The target is a Defence against restriction A C-terminal domain-containing protein from Lachnospiraceae, possibly just one domain of it.

Target sequence: MKLYKYYTLRRPPAPGAIPMEGIFHVRDFNGCKLCKRIMNTAWGLALYTRRLEPEEIRQYELAYGGKVEEAR

The starting design is an 84-residue minibinder: SKQVIKLLKETLQFFRKMQKDGQKEYLKVKKANKAAGGNPKLEKELKTMEKYMKETNRTINKLKRMLAREKKAEAKEQKKKKKQ

Co-folded model of the target and the binder:
């Protein structure tokens, strides 16, 4: 299973702060943390079963964090 | 996969907690609006909350189905291993 990782740049991940279609996993960092992979700070991450549209990424202020291969 | 099952269970717990907390907040705002005799700003907030509650419920149901499918696949894999 391929999962697509996005970091939340401005606020913790929650309904209204992230797209819900295709959501697989959510992690709240419980604060703002430096994430070197995206060269930015982040409040959390979300994993999706689909890539998000560029408009969704812009609207929700997300940063793409790469693909995650799940062992299956 | 046991890892996928674990991740889905954690995600379900996350959204169920949000659903429960959101329902409490919704009722609080609804009471405040009734006490105010109908406040346009509170009514707009209530409609927004209703939208997110519906989205959260749909997401929980999708996650339940994904978890059920993954558990069934794991059980089938374990049965296959015992037969070999």
């Amino acid at each position: 299973m391929k999962l697509y990782k996005y970091y939340t740049l401005r606020r913790p991940p929650a309904p209204g702060a992230i797209p819900m279609e295709g959501i697989f996993h959510v992690r709240d960092f419980n604060g703002c943390k430096l994430c070197k992979r995206i060269m930015n700070t982040a409040w959390g991450l979300a994993l999706y079963t689909r890539r998000l549209e560029p408009e969704e990424i812009r609207q929700y202020e997300l940063a793409y964090g790469g693909k995650v291969e799940e062992a299956r | 996969s046991k890892q996928v099952i674990k991740l889905l269970k954690e995600t379900l717990q996350f959204f169920r907690k949000m659903q429960k907390d959101g329902q409490k907040e919704y009722l609080k705002v609804k009471k405040a609006n009734k006490a105010a005799g109908g406040n346009p700003k509170l009514e707009k907030e209530l409609k927004t909350m209703e939208k997110y509650m519906k989205e959260t419920n749909r997401t929980i149901n999708k996650l339940k189905r994904m978890l059920a499918r993954e558990k069934k696949a794991e059980a089938k894999e374990q049965k296959k291993k015992k037969k070999q």

The site on the target combines strand residues F24, H25, V26 and D28 with loop residues P13, A14, P15, G16, I18, M20, E21, I23, T49 and E70. The binder meets it with two helices. Each variant is built on the baseline, the best design so far. All structures and outcomes here are computed, and none is measured.

The first swap is T11→E, in helix 1. Binder T11 rests against target H25 and hydrogen-bonds to both H25 and the backbone of F24. Predicted effect on binding: a large impairment. The variant has no reliable placement on the target, perhaps because glutamate is longer, charged and lacks the threonine hydroxyl.

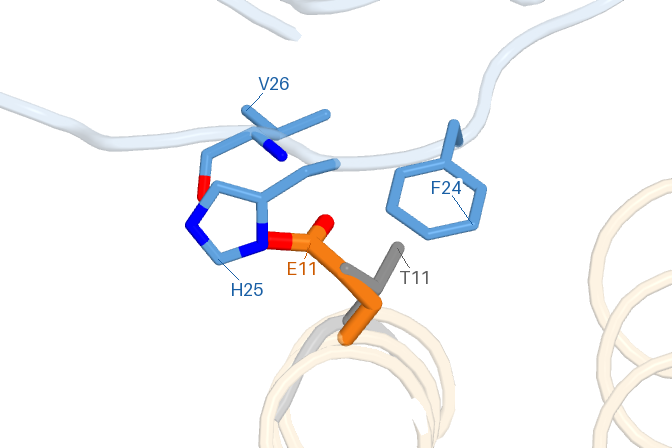
T11→E overlaid on the baseline pose, with the old side chain gray, the new one orange and target F24, H25 and V26 blue. Dashes in these pictures mark polar contacts in a single prediction; the description keeps to bonds found in a majority of the models.

L8→K replaces a helix 1 leucine that lies against target F24. Following this swap, the target is expected to be bound less well than by the baseline. No dependable pose emerges. A charged lysine is probably a poor substitute for leucine beside an aromatic ring.

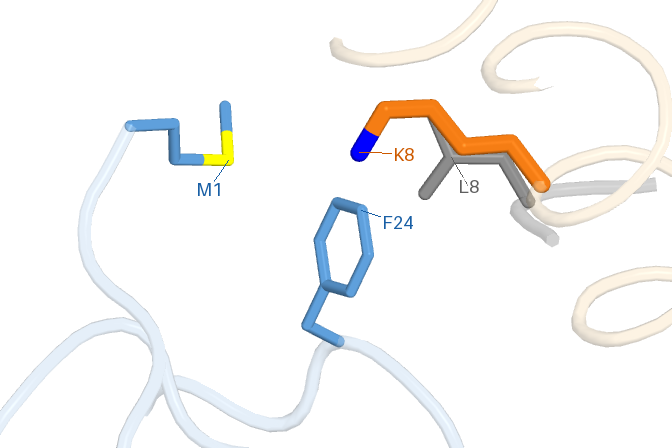
L8→K overlaid on the baseline pose, with target M1 and F24.

L63→K alters a helix 2 leucine that only grazes target I23 and F24. Per the model, binding moves downward, and the binder's position becomes uncertain. Such light contacts hardly explain the loss, though the leucine may also help hold the helices together.

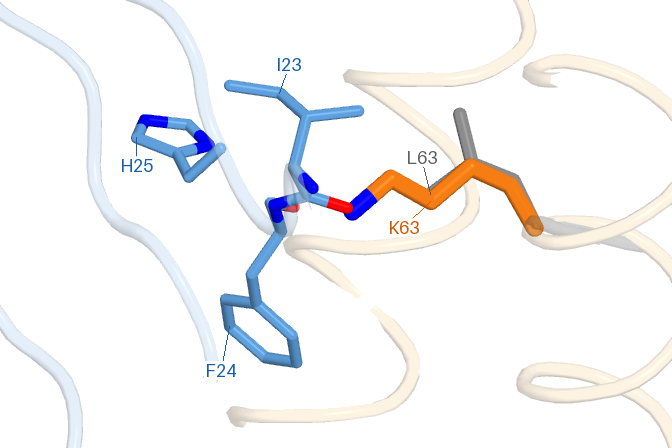
L63→K overlaid on the baseline pose, with target I23, F24 and H25.

F15→S exchanges the helix 1 ring that nestles among target P15, M20, I23 and V26. The binder with this swap is predicted to underperform the baseline by a wide margin. It finds no convincing pose, and a small, polar serine presumably leaves this hydrophobic patch uncovered.

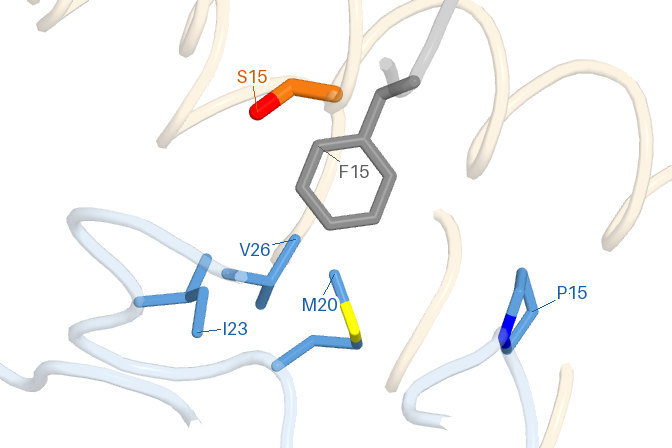
F15→S beside target P15, M20, I23 and V26.

Consider F14→L, at a helix 1 position that leans on target V26. It worsens modelled binding, and the complex is poorly defined. Leucine is still hydrophobic, so the ring's reach or flat shape may be what counts.

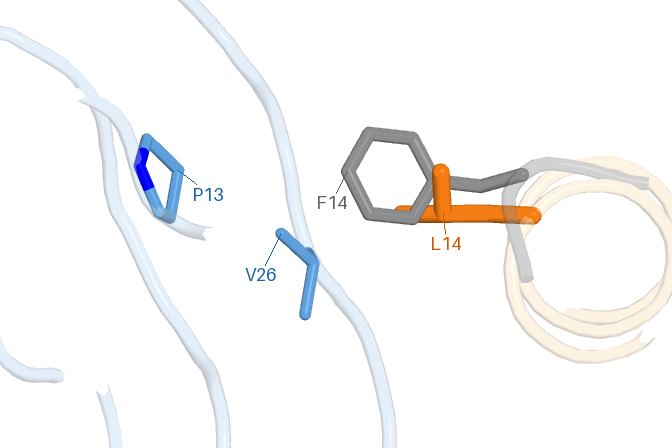
F14→L beside target P13 and V26.

F15→L returns to the binder ring among target P15, M20, I23 and V26. Predicted binding roughly holds, and the swap is not carried forward. Leucine only brushes target P15 and M20, while binder T56 gains contact with target P15. Compared with serine, leucine probably retains enough nonpolar bulk for this patch.

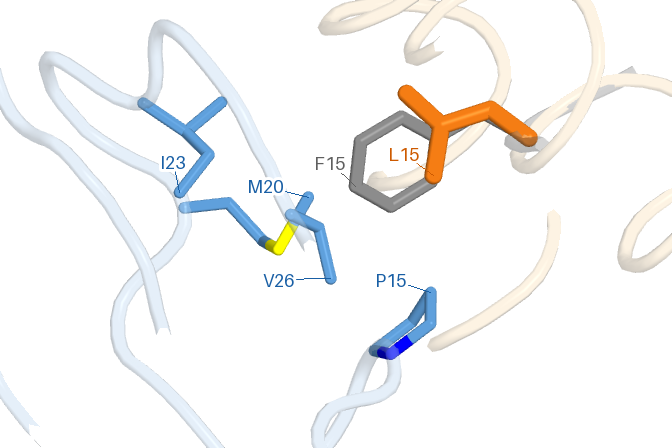
F15→L beside target P15, M20, I23 and V26.

T11→H replaces the binder threonine that hydrogen-bonds to target H25 and the F24 backbone. Computed verdict: probable impairment. No trustworthy pose results. Histidine can form hydrogen bonds, but its ring may be too bulky this close to the strand.

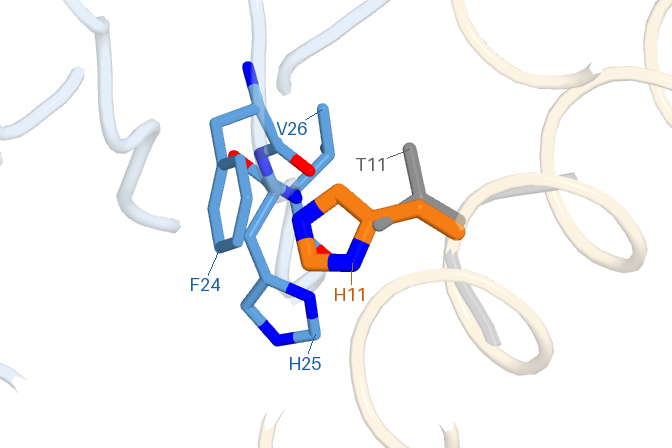
T11→H overlaid on the baseline pose, with target F24, H25 and V26.

L7→N changes a helix 1 leucine that covers target F24 and H25 and makes a backbone hydrogen bond to H25. After this swap, the target is expected to be held more weakly. The arrangement of the complex is uncertain. Asparagine has the same backbone, so lost nonpolar contact is the likelier cause.

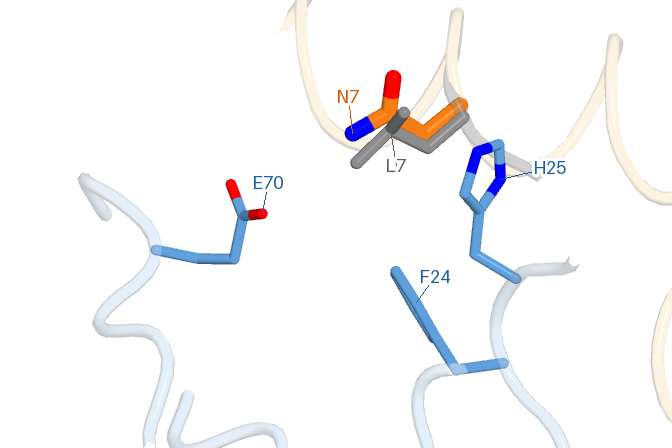
L7→N overlaid on the baseline pose, with target F24, H25 and E70.

M66→A shortens a helix 2 methionine that reaches target F24. Modelled binding drops relative to the baseline, and the binder cannot be placed with confidence. Alanine is probably too short to meet the ring.

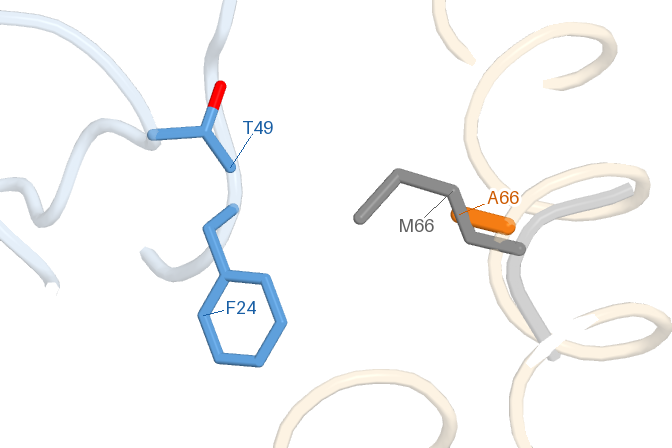
M66→A beside target F24 and T49.

T11→N puts an amide in place of the binder threonine bonded to target F24 and H25. This variant is predicted to fall short of the baseline and has no well-defined pose. With glutamate, histidine and asparagine all losing, polarity alone seems insufficient, and threonine's compact geometry likely matters.

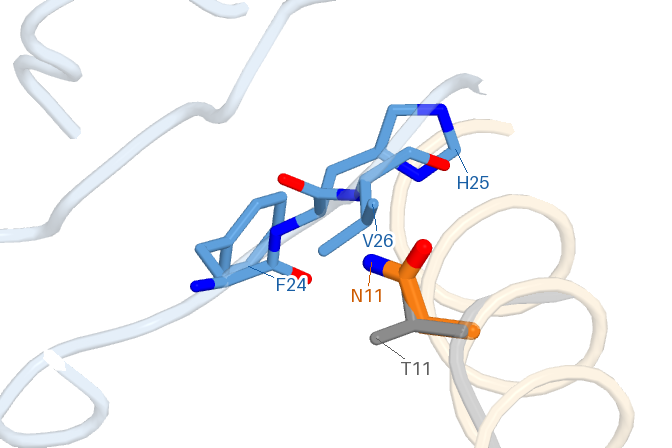
T11→N overlaid on the baseline pose, with target F24, H25 and V26.

Take F14→E, which trades the binder ring on target V26 for a carboxylate. It weakens computed binding and leaves the new contacts unresolved. As with leucine, the missing aromatic surface is a plausible cause, and valine offers nothing for a charge to pair with.

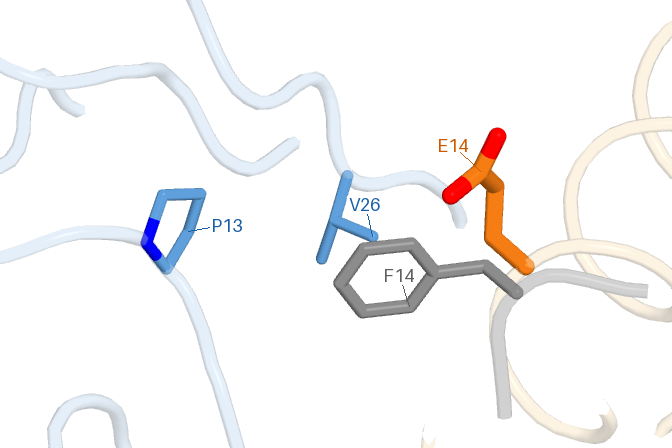
F14→E beside target P13 and V26.

M18→W replaces a helix 1 methionine that sits against A14 and P15 in the target loop. Predicted binding improves greatly, and this variant becomes the baseline. The tryptophan lies against target P15. It adds no new partner, so the gain may come from fit, since a broad, rigid indole often pairs well with a proline ring.

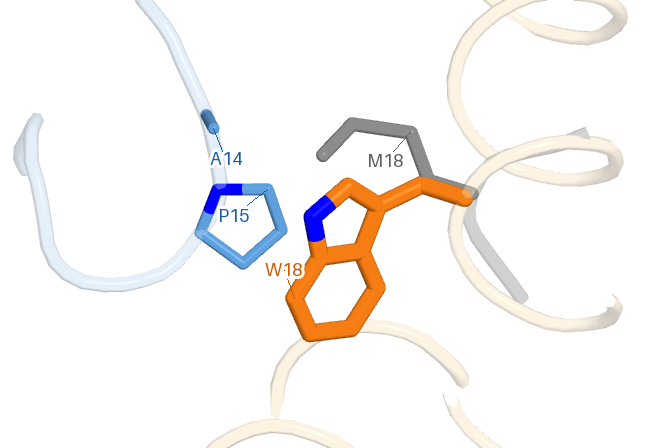
M18→W beside target A14 and P15.

L7→N now goes onto the baseline carrying W18, again replacing the leucine over target F24 and H25. Expected effect: a large impairment. Once more there is no reliable pose, which suggests that the tryptophan at the loop cannot make up for lost packing at the strand.

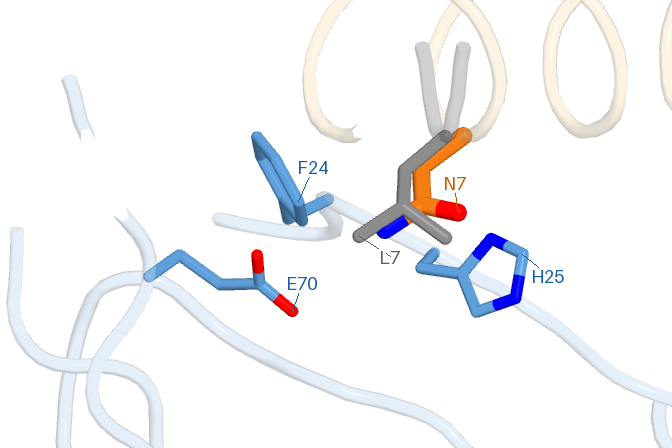
L7→N beside target F24, H25 and E70.

T59→A trims a helix 2 threonine in contact with target M20. Following the swap, the target is predicted to be bound better, and the baseline becomes M18→W/T59→A. Alanine only skims target M20 and I23. However, binder W18 gains target P13 and M20, and binder F14 gains target D28, while binder F15 loses target P15. The smaller residue may give the loop room to settle against the tryptophan, and alanine also suits a helix better than threonine does.

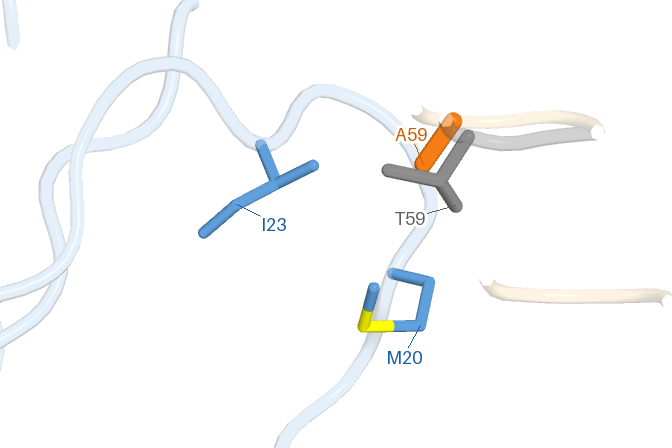
T59→A beside target M20 and I23.

M66→G removes a binder side chain that meets target F24. Per the model, binding moves sharply downward. Glycine keeps no lasting contact with the target. Binder W18 loses target P13 and M20, and binder F14 trades target D28 for P13. Binder F15 regains target P15, and binder T11 adds a hydrogen bond to the target V26 backbone. As with alanine, lost cover on target F24 is a likely cause, and glycine may also loosen the helix.

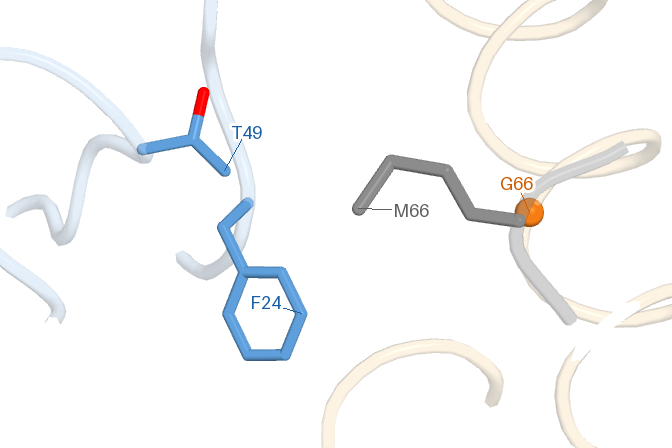
M66→G beside target F24 and T49.

E10→K reverses the charge of a helix 1 glutamate lying alongside target H25. The binder with this swap is predicted to trail the baseline badly. Lysine makes only glancing contact with target H25, and binder W18 exchanges target M20 for V26. The histidine may prefer an acidic neighbour, although the baseline shows no salt bridge between them.

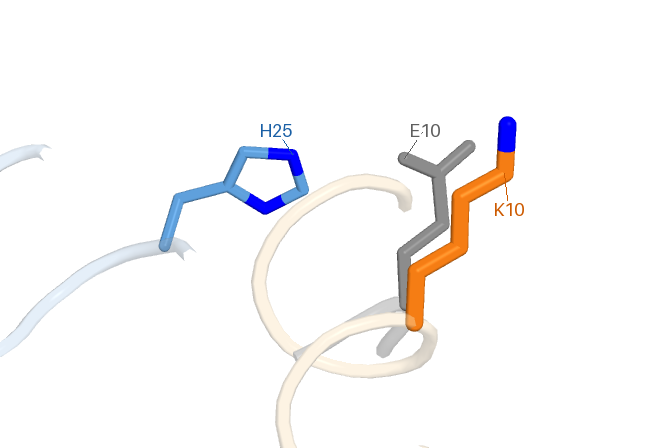
E10→K beside target H25.

Consider L8→N, which replaces a binder leucine resting on target F24. It greatly worsens modelled binding. Asparagine still meets the ring, but binder E10 loses target H25 and binder W18 loses target M20. Together with the lysine result, this suggests that the contact needs to be hydrophobic.

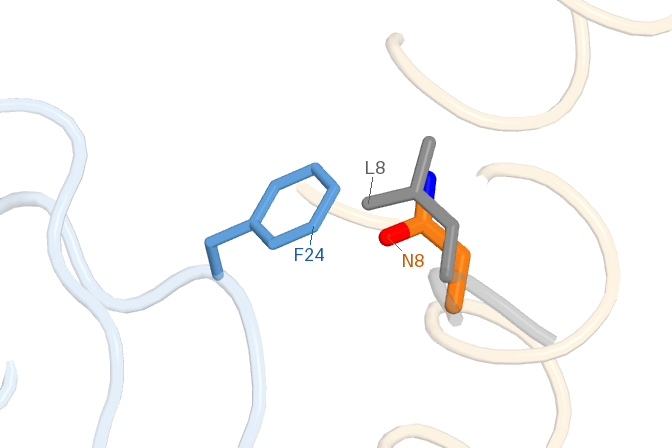
L8→N beside target F24.

The best design overall is M18→W/T59→A. It is predicted to bind far better than the start, and its interface is modelled with confidence.

Final sequence: SKQVIKLLKETLQFFRKWQKDGQKEYLKVKKANKAAGGNPKLEKELKTMEKYMKETNRAINKLKRMLAREKKAEAKEQKKKKKQ

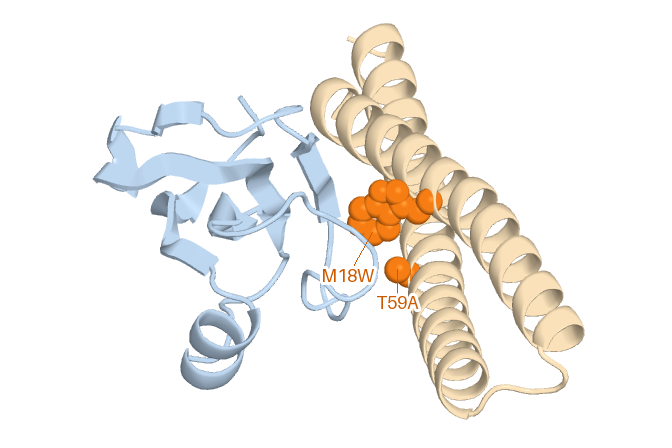
The whole final complex, with the target pale blue, the binder pale orange and the side chains from M18→W/T59→A as orange spheres.

On this target, the predictions favor a binder that surrounds target F24 with nonpolar side chains, here binder V4, L7, L8, L63 and M66. Along the same strand, they favor threonine at binder position 11, hydrogen-bonded to target H25 and the F24 backbone, and glutamate over lysine at position 10. Binder position 14 does best with an aromatic ring over target V26 and D28. Position 15 needs hydrophobic bulk toward target M20, with leucine about as good as phenylalanine.

At the target loop from P13 to M20, the predictions favor tryptophan at binder position 18 and a small alanine at position 59. Binder Y52 against target P15 and G16, and the salt bridge from binder K62 to target E21, appear in both the starting and final designs but remain untested. The changes to avoid are polar or shortened side chains in the cluster around target F24, larger polar replacements for binder T11, loss of the ring at position 14, a small polar residue at 15 and a positive charge at 10.